# Designing a minibinder for 4a-hydroxytetrahydrobiopterin dehydratase

Our target is 4a-hydroxytetrahydrobiopterin dehydratase from Celerinatantimonas.

Target sequence: MAKNEQIKANALDQSQISQLLSHLDHWQLQQVDNASRLVKKYRCTQFADAMLLANQIANMAQLENHHPRLTIQSQWVQVVWWSESCQGLTEMDFIMAARCDELAERNVG

Starting binder: GYVAELDKEGRRVTVRPASGGAPLFSVTLDPRNARRNARTLRILAGSPLFEDPEFREEVLRRIREIDPELADRVERKLREAQ

Computed backbone of the complex, before any changes:
């Protein structure tokens, strides 16, 4: 595992979250125990496509040492980002969300 | 303040407190993927970390070594947001 797994960033406040969220496409906020998480569901044609996208996201998460919750179903992948170290959202969560969108765009098939 | 470190291959930028300690974040940039880099930096440019002008210049300087056009674009966006 990468040495950066214990990154200690401060959680963003609601104004900062709103500002950064404007740079993302169709990501939603989910509240869990008064902490915000970023959530998006990607529609896929079939289960194999959903698994491919999920694996690409997993490889990216390992590279960046920042991991999401992934839920894989027959025709969609749900991705959830948050920062456990601060029990909220950091800039890294938004960067990873944007990279998920990039991976999803590449998987047109 | 904060310092930005670029690894030897110019692929990973790590930001940490100048006083030392754990990094605030670490993210890869891909010299062959300007679009990904631009998206990453646009998000960072909107973050509270980049409100510090000395830190902002340090990060832009490091990125200019990898992708000068990207650094110029980000710098323009930051000035427009003033």
């Amino acid at each position: 595992m990468a040495k950066n797994e214990q990154i200690k960033a401060n959680a963003l406040d609601q104004s900062q979250i709103s500002q950064l969220l404007s740079h993302l496409d169709h990501w939603q906020l989910q509240q869990v125990d008064n902490a915000s998480r970023l959530v998006k569901k990607y529609r896929c044609t079939q289960f194999a496509d959903a698994m491919l996208l999920a694996n690409q996201i997993a490889n990216m998460a390992q590279l960046e040492n920042h991991h999401p919750r992934l839920t894989i179903q027959s025709q969609w992948v749900q991705v959830v980002w948050w920062s456990e170290s601060c029990q909220g959202l950091t800039e890294m969560d938004f960067i990873m969300a944007a990279r998920c969108d990039e991976l999803a765009e590449r998987n047109v098939g | 303040g904060y310092v930005a470190e670029l690894d030897k291959e110019g692929r990973r930028v790590t930001v940490r407190p100048a006083s030392g300690g754990a990094p605030l974040f670490s993210v890869t940039l891909d010299p062959r993927n300007a679009r990904r880099n631009a998206r990453t930096l646009r998000i960072l440019a909107g973050s509270p970390l980049f409100e510090d002008p000395e830190f902002r210049e340090e990060v832009l300087r490091r990125i200019r070594e990898i992708d000068p056009e990207l650094a110029d674009r980000v710098e323009r966006k930051l000035r427009e947001a003033q």

Every structure and every gain or loss in binding here is a computed prediction, unconfirmed by measurement.

## 1. Variant R36Q

We begin in the binder's first helix, where Arg36 forms a salt bridge with target Glu102 but also lies against the positively charged Arg99. With glutamine here, predicted binding is stronger, and we keep the replacement. Gln36 touches both target residues and hydrogen-bonds to Glu102, although binder Asn33 loses its own bond to that glutamate. Relief of charge repulsion may explain the gain.

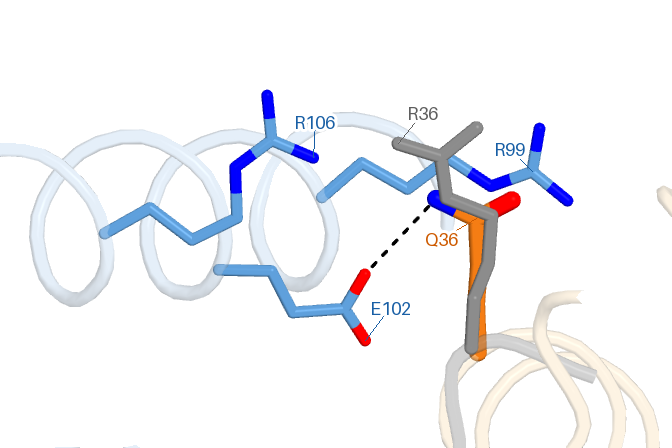
R36Q beside target Arg99, Glu102 and Arg106, with the old side chain gray, the new one orange and target residues blue. Here and below, any dashes link polar atoms that lie close in one sampled model; the text goes by what most predictions agree on, which may be fewer bonds.

## 2. Variant I43R

Further along that helix, Ile43 rests on the target's Phe94 and Ile95. Put arginine there, and predicted binding is much weaker. The binder can no longer be placed reliably, probably because a long, charged side chain suits this hydrophobic patch poorly.

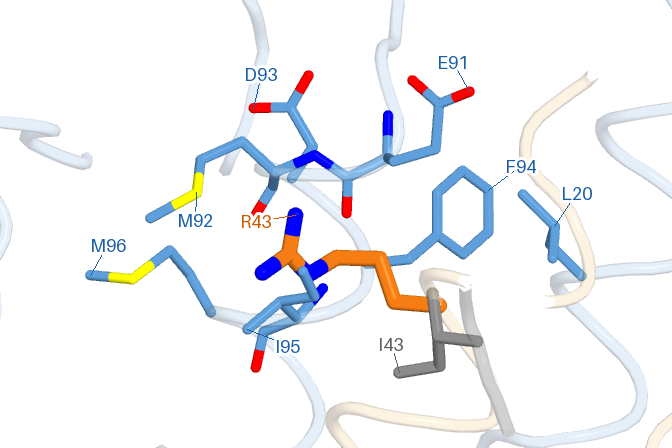
I43R laid onto the earlier pose, with target residues including Phe94 and Ile95.

## 3. Variant Q36P and S47F

Now we make two replacements. Binder Gln36 hydrogen-bonds to target Glu102, and Ser47, in a binder loop, does the same with target Glu91. The pair gives far weaker predicted binding and no dependable pose. Proline may disrupt the helix, and phenylalanine trades a hydroxyl for bulk, but we cannot separate their effects.

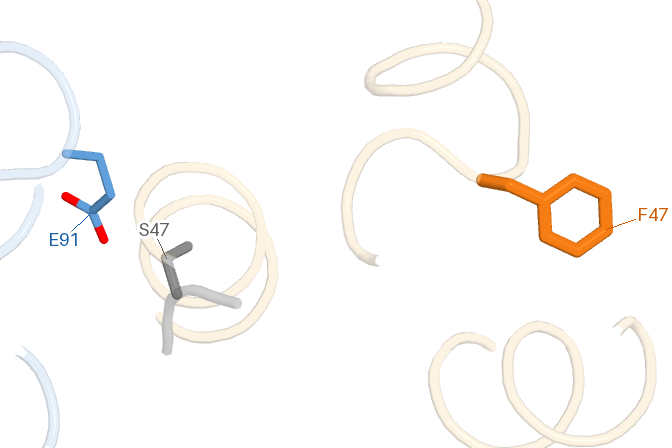
S47F laid onto the earlier pose, beside target Glu91.

## 4. Variant L49Y

In the same loop, Leu49 leans against target Glu91. Tyrosine makes predicted binding much weaker. It still touches Glu91, so the contacts don't explain the loss; perhaps the loop depends on leucine's particular shape.

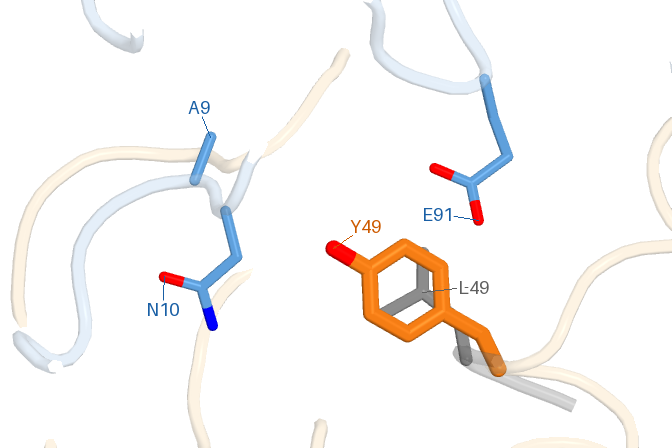
L49Y with target Ala9, Asn10 and Glu91.

## 5. Variant I43T

Back to binder Ile43, on target Phe94 and Ile95, this time with threonine. Predicted binding is far weaker, and the pose is uncertain. Threonine branches like isoleucine but is smaller and polar, so this result and the arginine one both suggest a need for hydrophobic coverage.

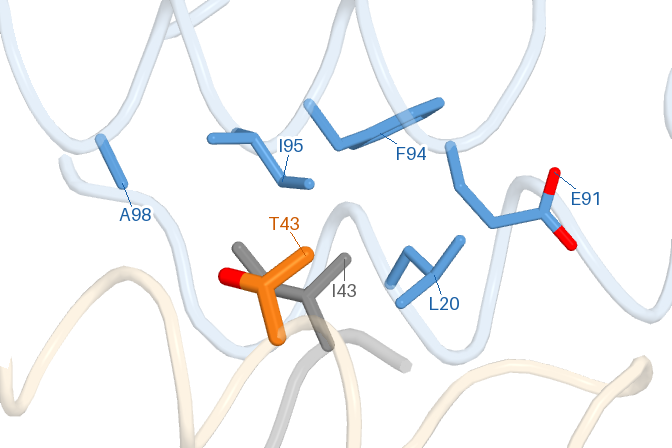
I43T with target Leu20, Glu91, Phe94, Ile95 and Ala98.

## 6. Variant L24V

Leu24, on the binder's third strand, lies near target Ala9 at the start but has no consistent target contact in the best design so far. Valine brings much stronger predicted binding, and we carry it forward alongside Gln36.

Val24 itself only grazes target Ile7, Lys8 and Ala9, but look at its neighbors. Binder Arg16 gains a salt bridge with target Glu5, and binder Pro23 settles against Glu5 and Ile7. Valine favors strand geometry, so it may position this edge of the binder to meet the target's N-terminal loop.

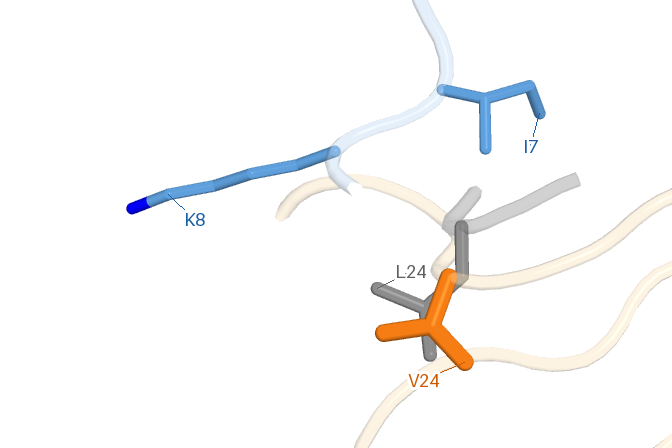
L24V beside target Ile7 and Lys8.

## 7. Variant Q36R and G46S

Both replacements fall in the binder's first helix. Gln36 hydrogen-bonds to target Glu102, while Gly46 only brushes target Gln19 and Leu20. Together they make predicted binding stronger, and this becomes the best design so far.

Arg36 recovers its salt bridge with Glu102, though it sits near the target's positive Arg99 and Arg106. Ser46 touches target His23 and hydrogen-bonds to it. Since glutamine beat arginine earlier, it is tempting to credit the serine, but no variant tests it alone.

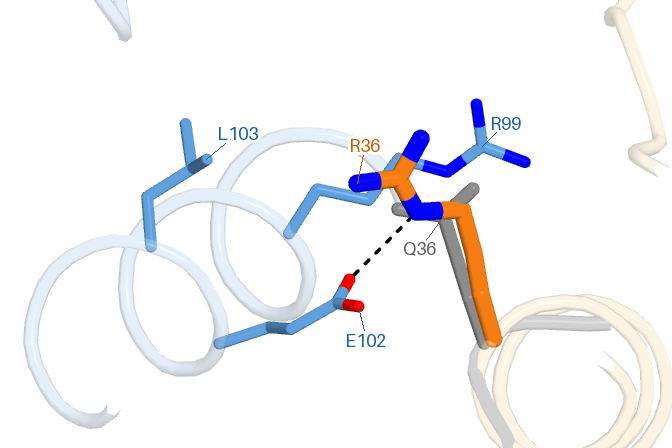
Q36R with target Arg99, Glu102 and Leu103.

## 8. Variant R12L and V24L

Arg12, on the binder's second strand, forms a salt bridge with target Glu64 and hydrogen-bonds to the backbone of target Leu63. Binder Val24 lightly touches the N-terminal loop. With leucine at both positions, predicted binding is much weaker.

Leu12 makes no lasting target contact, while Leu24 still skims the loop. Losing arginine's polar contacts is a plausible cost, but we have also undone a helpful replacement, so either could be responsible.

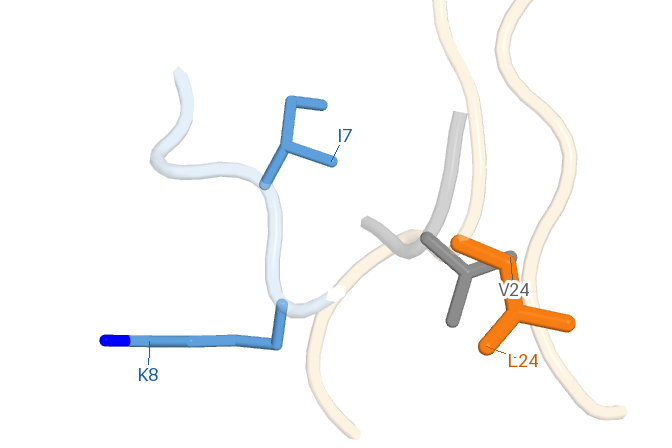
V24L beside target Ile7 and Lys8.

## 9. Variant L49N

What about asparagine for binder Leu49, next to target Glu91? Predicted binding comes out far weaker, with no trustworthy pose. An amide could in principle hydrogen-bond to glutamate, but leucine's nonpolar shape seems to matter more.

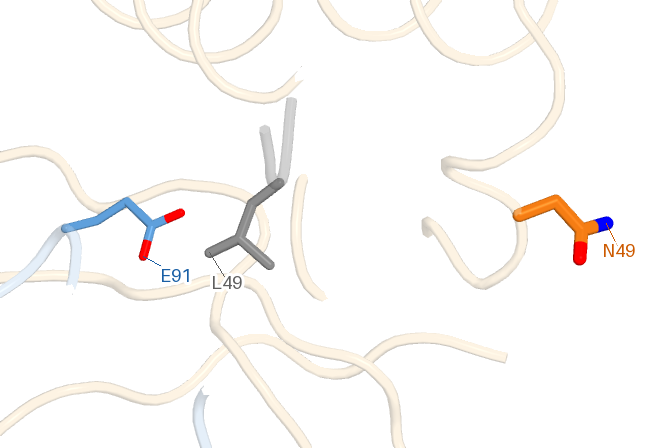
L49N laid onto the earlier pose, beside target Glu91.

## 10. Variant N33F and T40I

Asn33, in a binder loop, hydrogen-bonds to target Glu102. Thr40, in the helix that follows, touches target Ile95 and hydrogen-bonds to target Arg99. This double replacement leaves predicted binding much weaker and the binder's placement unresolved. Neither new side chain can make those hydrogen bonds, a likely cost that we cannot divide between them.

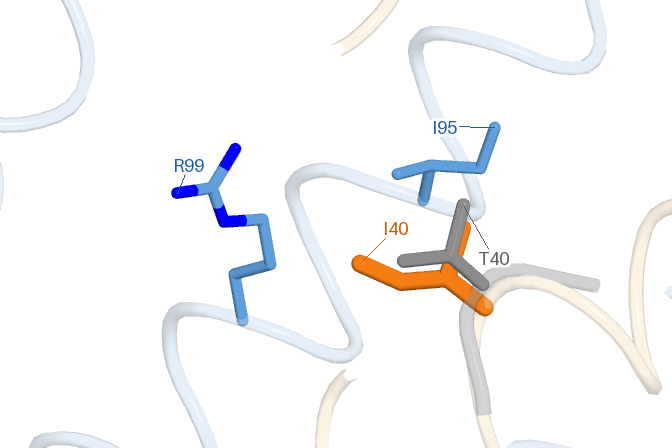
T40I with target Ile95 and Arg99.

## 11. Variant L49V

Next, valine takes the place of binder Leu49 against target Glu91. The result is far weaker predicted binding.

Val49 hardly reaches Glu91, and other contacts shift. Binder Ala22 and Leu44 pick up target Lys8 and Ile95 respectively, while binder Phe25 loses Ile95 and binder Arg42 loses target His23. With larger, polar and shorter substitutes all losing, leucine's specific fit seems important.

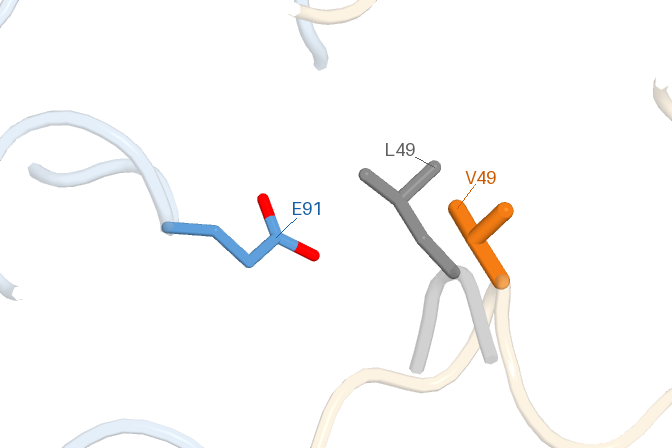
L49V beside target Glu91.

## 12. Variant T40F

Here binder Thr40, which contacts target Ile95 and hydrogen-bonds to Arg99, changes on its own. With phenylalanine, predicted binding is much weaker, and no convincing pose emerges. The ring lacks a hydroxyl and may crowd the site. That fits the variant containing Ile40 too, suggesting a preference for something small and polar.

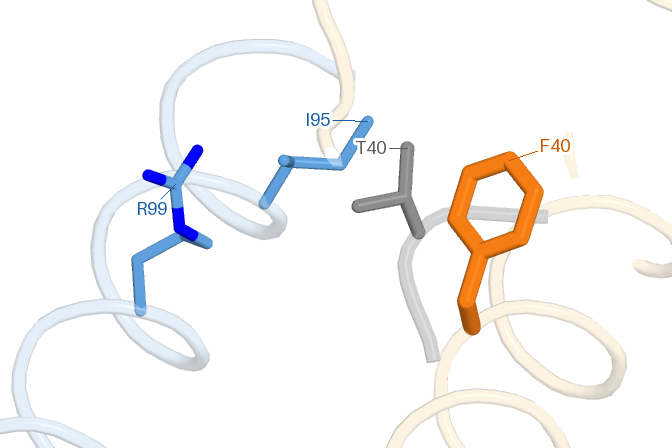
T40F with target Ile95 and Arg99.

## 13. Variant R16M and V24L

On the binder's second strand, Arg16 pairs with target Glu5, while Val24 on the third grazes target Ile7, Lys8 and Ala9. Methionine and leucine together make predicted binding far weaker.

Met16 has no stable target contact, and Leu24 now meets target Asn10. Binder Pro23 loses Ile7 and its backbone hydrogen bond with Lys8. Binder Phe25 moves from target Ile95 to Glu91 and Met92, and binder Arg35 gains a salt bridge with target Glu105. The hold on the N-terminal loop appears to slip, through either replacement or both.

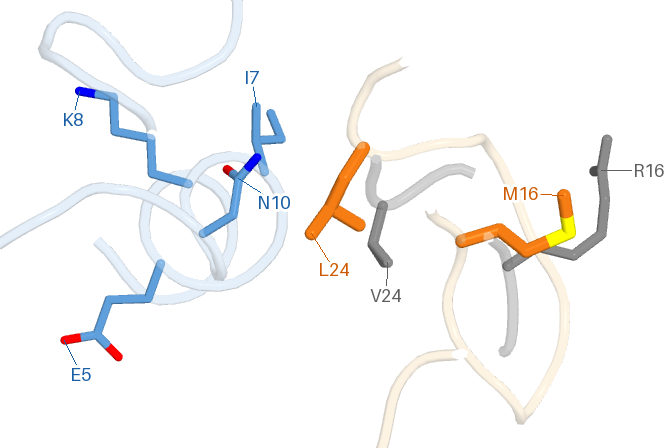
V24L and R16M with target Glu5, Ile7, Lys8 and Asn10.

## 14. Variant R39E and I43R

In the binder's first helix, Arg39 lies against target Ala98, and Ile43 now covers target His23, Phe94 and Ile95. With glutamate and arginine in their places, predicted binding is much weaker and the pose is unreliable. I43R alone had a similar effect earlier, so we learn little about Glu39.

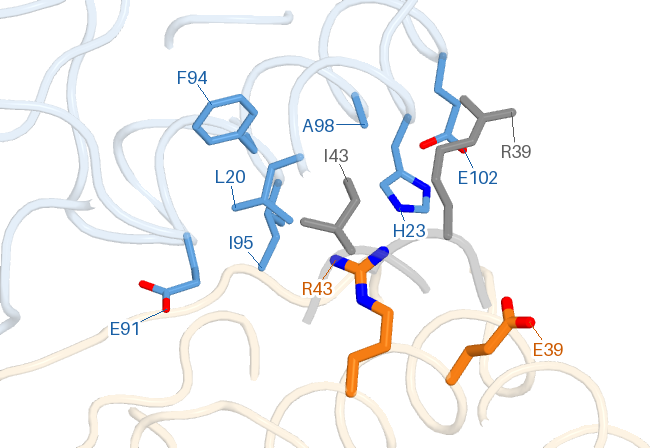
I43R and R39E laid onto the earlier pose, with target residues including His23, Phe94, Ile95 and Ala98.

## 15. Variant P23K

Pro23, in a binder loop, touches target Glu5 and Ile7 and shares a backbone hydrogen bond with target Lys8. Lysine gives weaker predicted binding. All those contacts survive, so they don't account for the difference. Proline's rigidity may help hold the loop in shape.

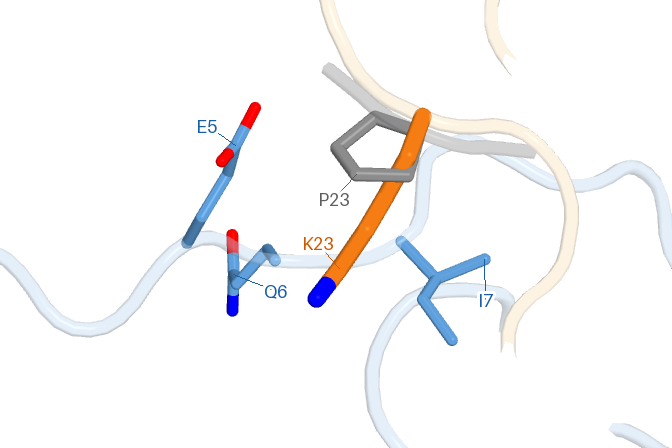
P23K with target Glu5, Gln6 and Ile7.

## 16. Variant V24A

We shorten binder Val24, at the edge of target Ile7, Lys8 and Ala9, to alanine. Predicted binding is far weaker.

Ala24 keeps the same glancing contacts. Binder Ala22 and Leu44 again reach target Lys8 and Ile95, while binder Ser47 loses target Leu20. Valine outperforms both a smaller and a larger residue, which points to its shape and strand preference more than to direct contact.

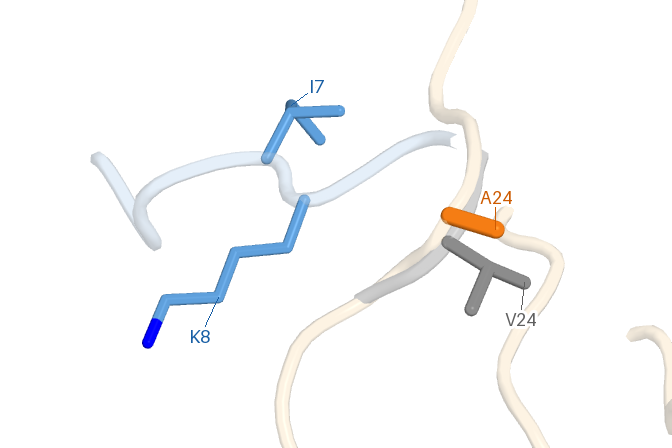
V24A beside target Ile7 and Lys8.

## What this target wants from a binder

The best design overall is variant 7, with much stronger predicted binding than the start and a confidently modelled interface. It carries L24V and G46S, with position 36 back to arginine.

Final binder: GYVAELDKEGRRVTVRPASGGAPVFSVTLDPRNARRNARTLRILASSPLFEDPEFREEVLRRIREIDPELADRVERKLREAQ

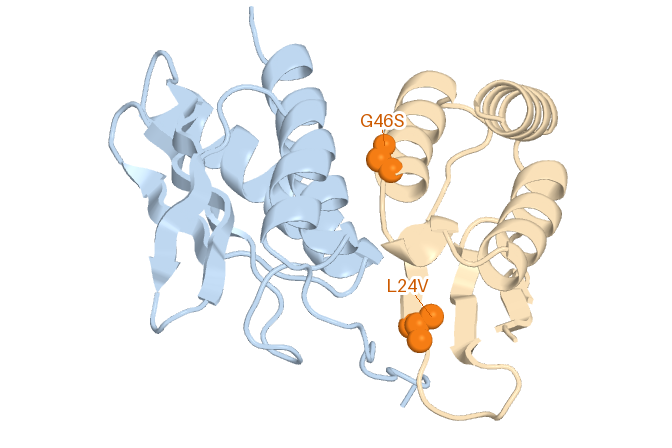
The final complex, with the target pale blue, the binder pale orange and side chains that differ from the start as orange spheres.

So what do the predictions favor? They favor hydrophobic coverage of target Phe94 and Ile95 by binder Ile43, with small, polar Thr40 bonding to target Arg99 alongside it. Beside target Glu91, they prefer leucine at binder position 49. At the target's N-terminal loop, they favor strand-forming Val24 next to rigid Pro23, even though valine makes little contact itself.

Around these, the best design pairs binder Arg12 with target Glu64, Arg16 with Glu5, Asn33 and Arg36 with Glu102, Ser46 with His23, and Ser47 with Glu91. Most of these polar residues changed only in pairs, so their individual value is less certain, and position 36 also accepts glutamine.

The predictions argue against charge or polarity at binder position 43, hydrophobic bulk at 40, and departures from leucine at 49 or valine at 24, even chemically modest ones.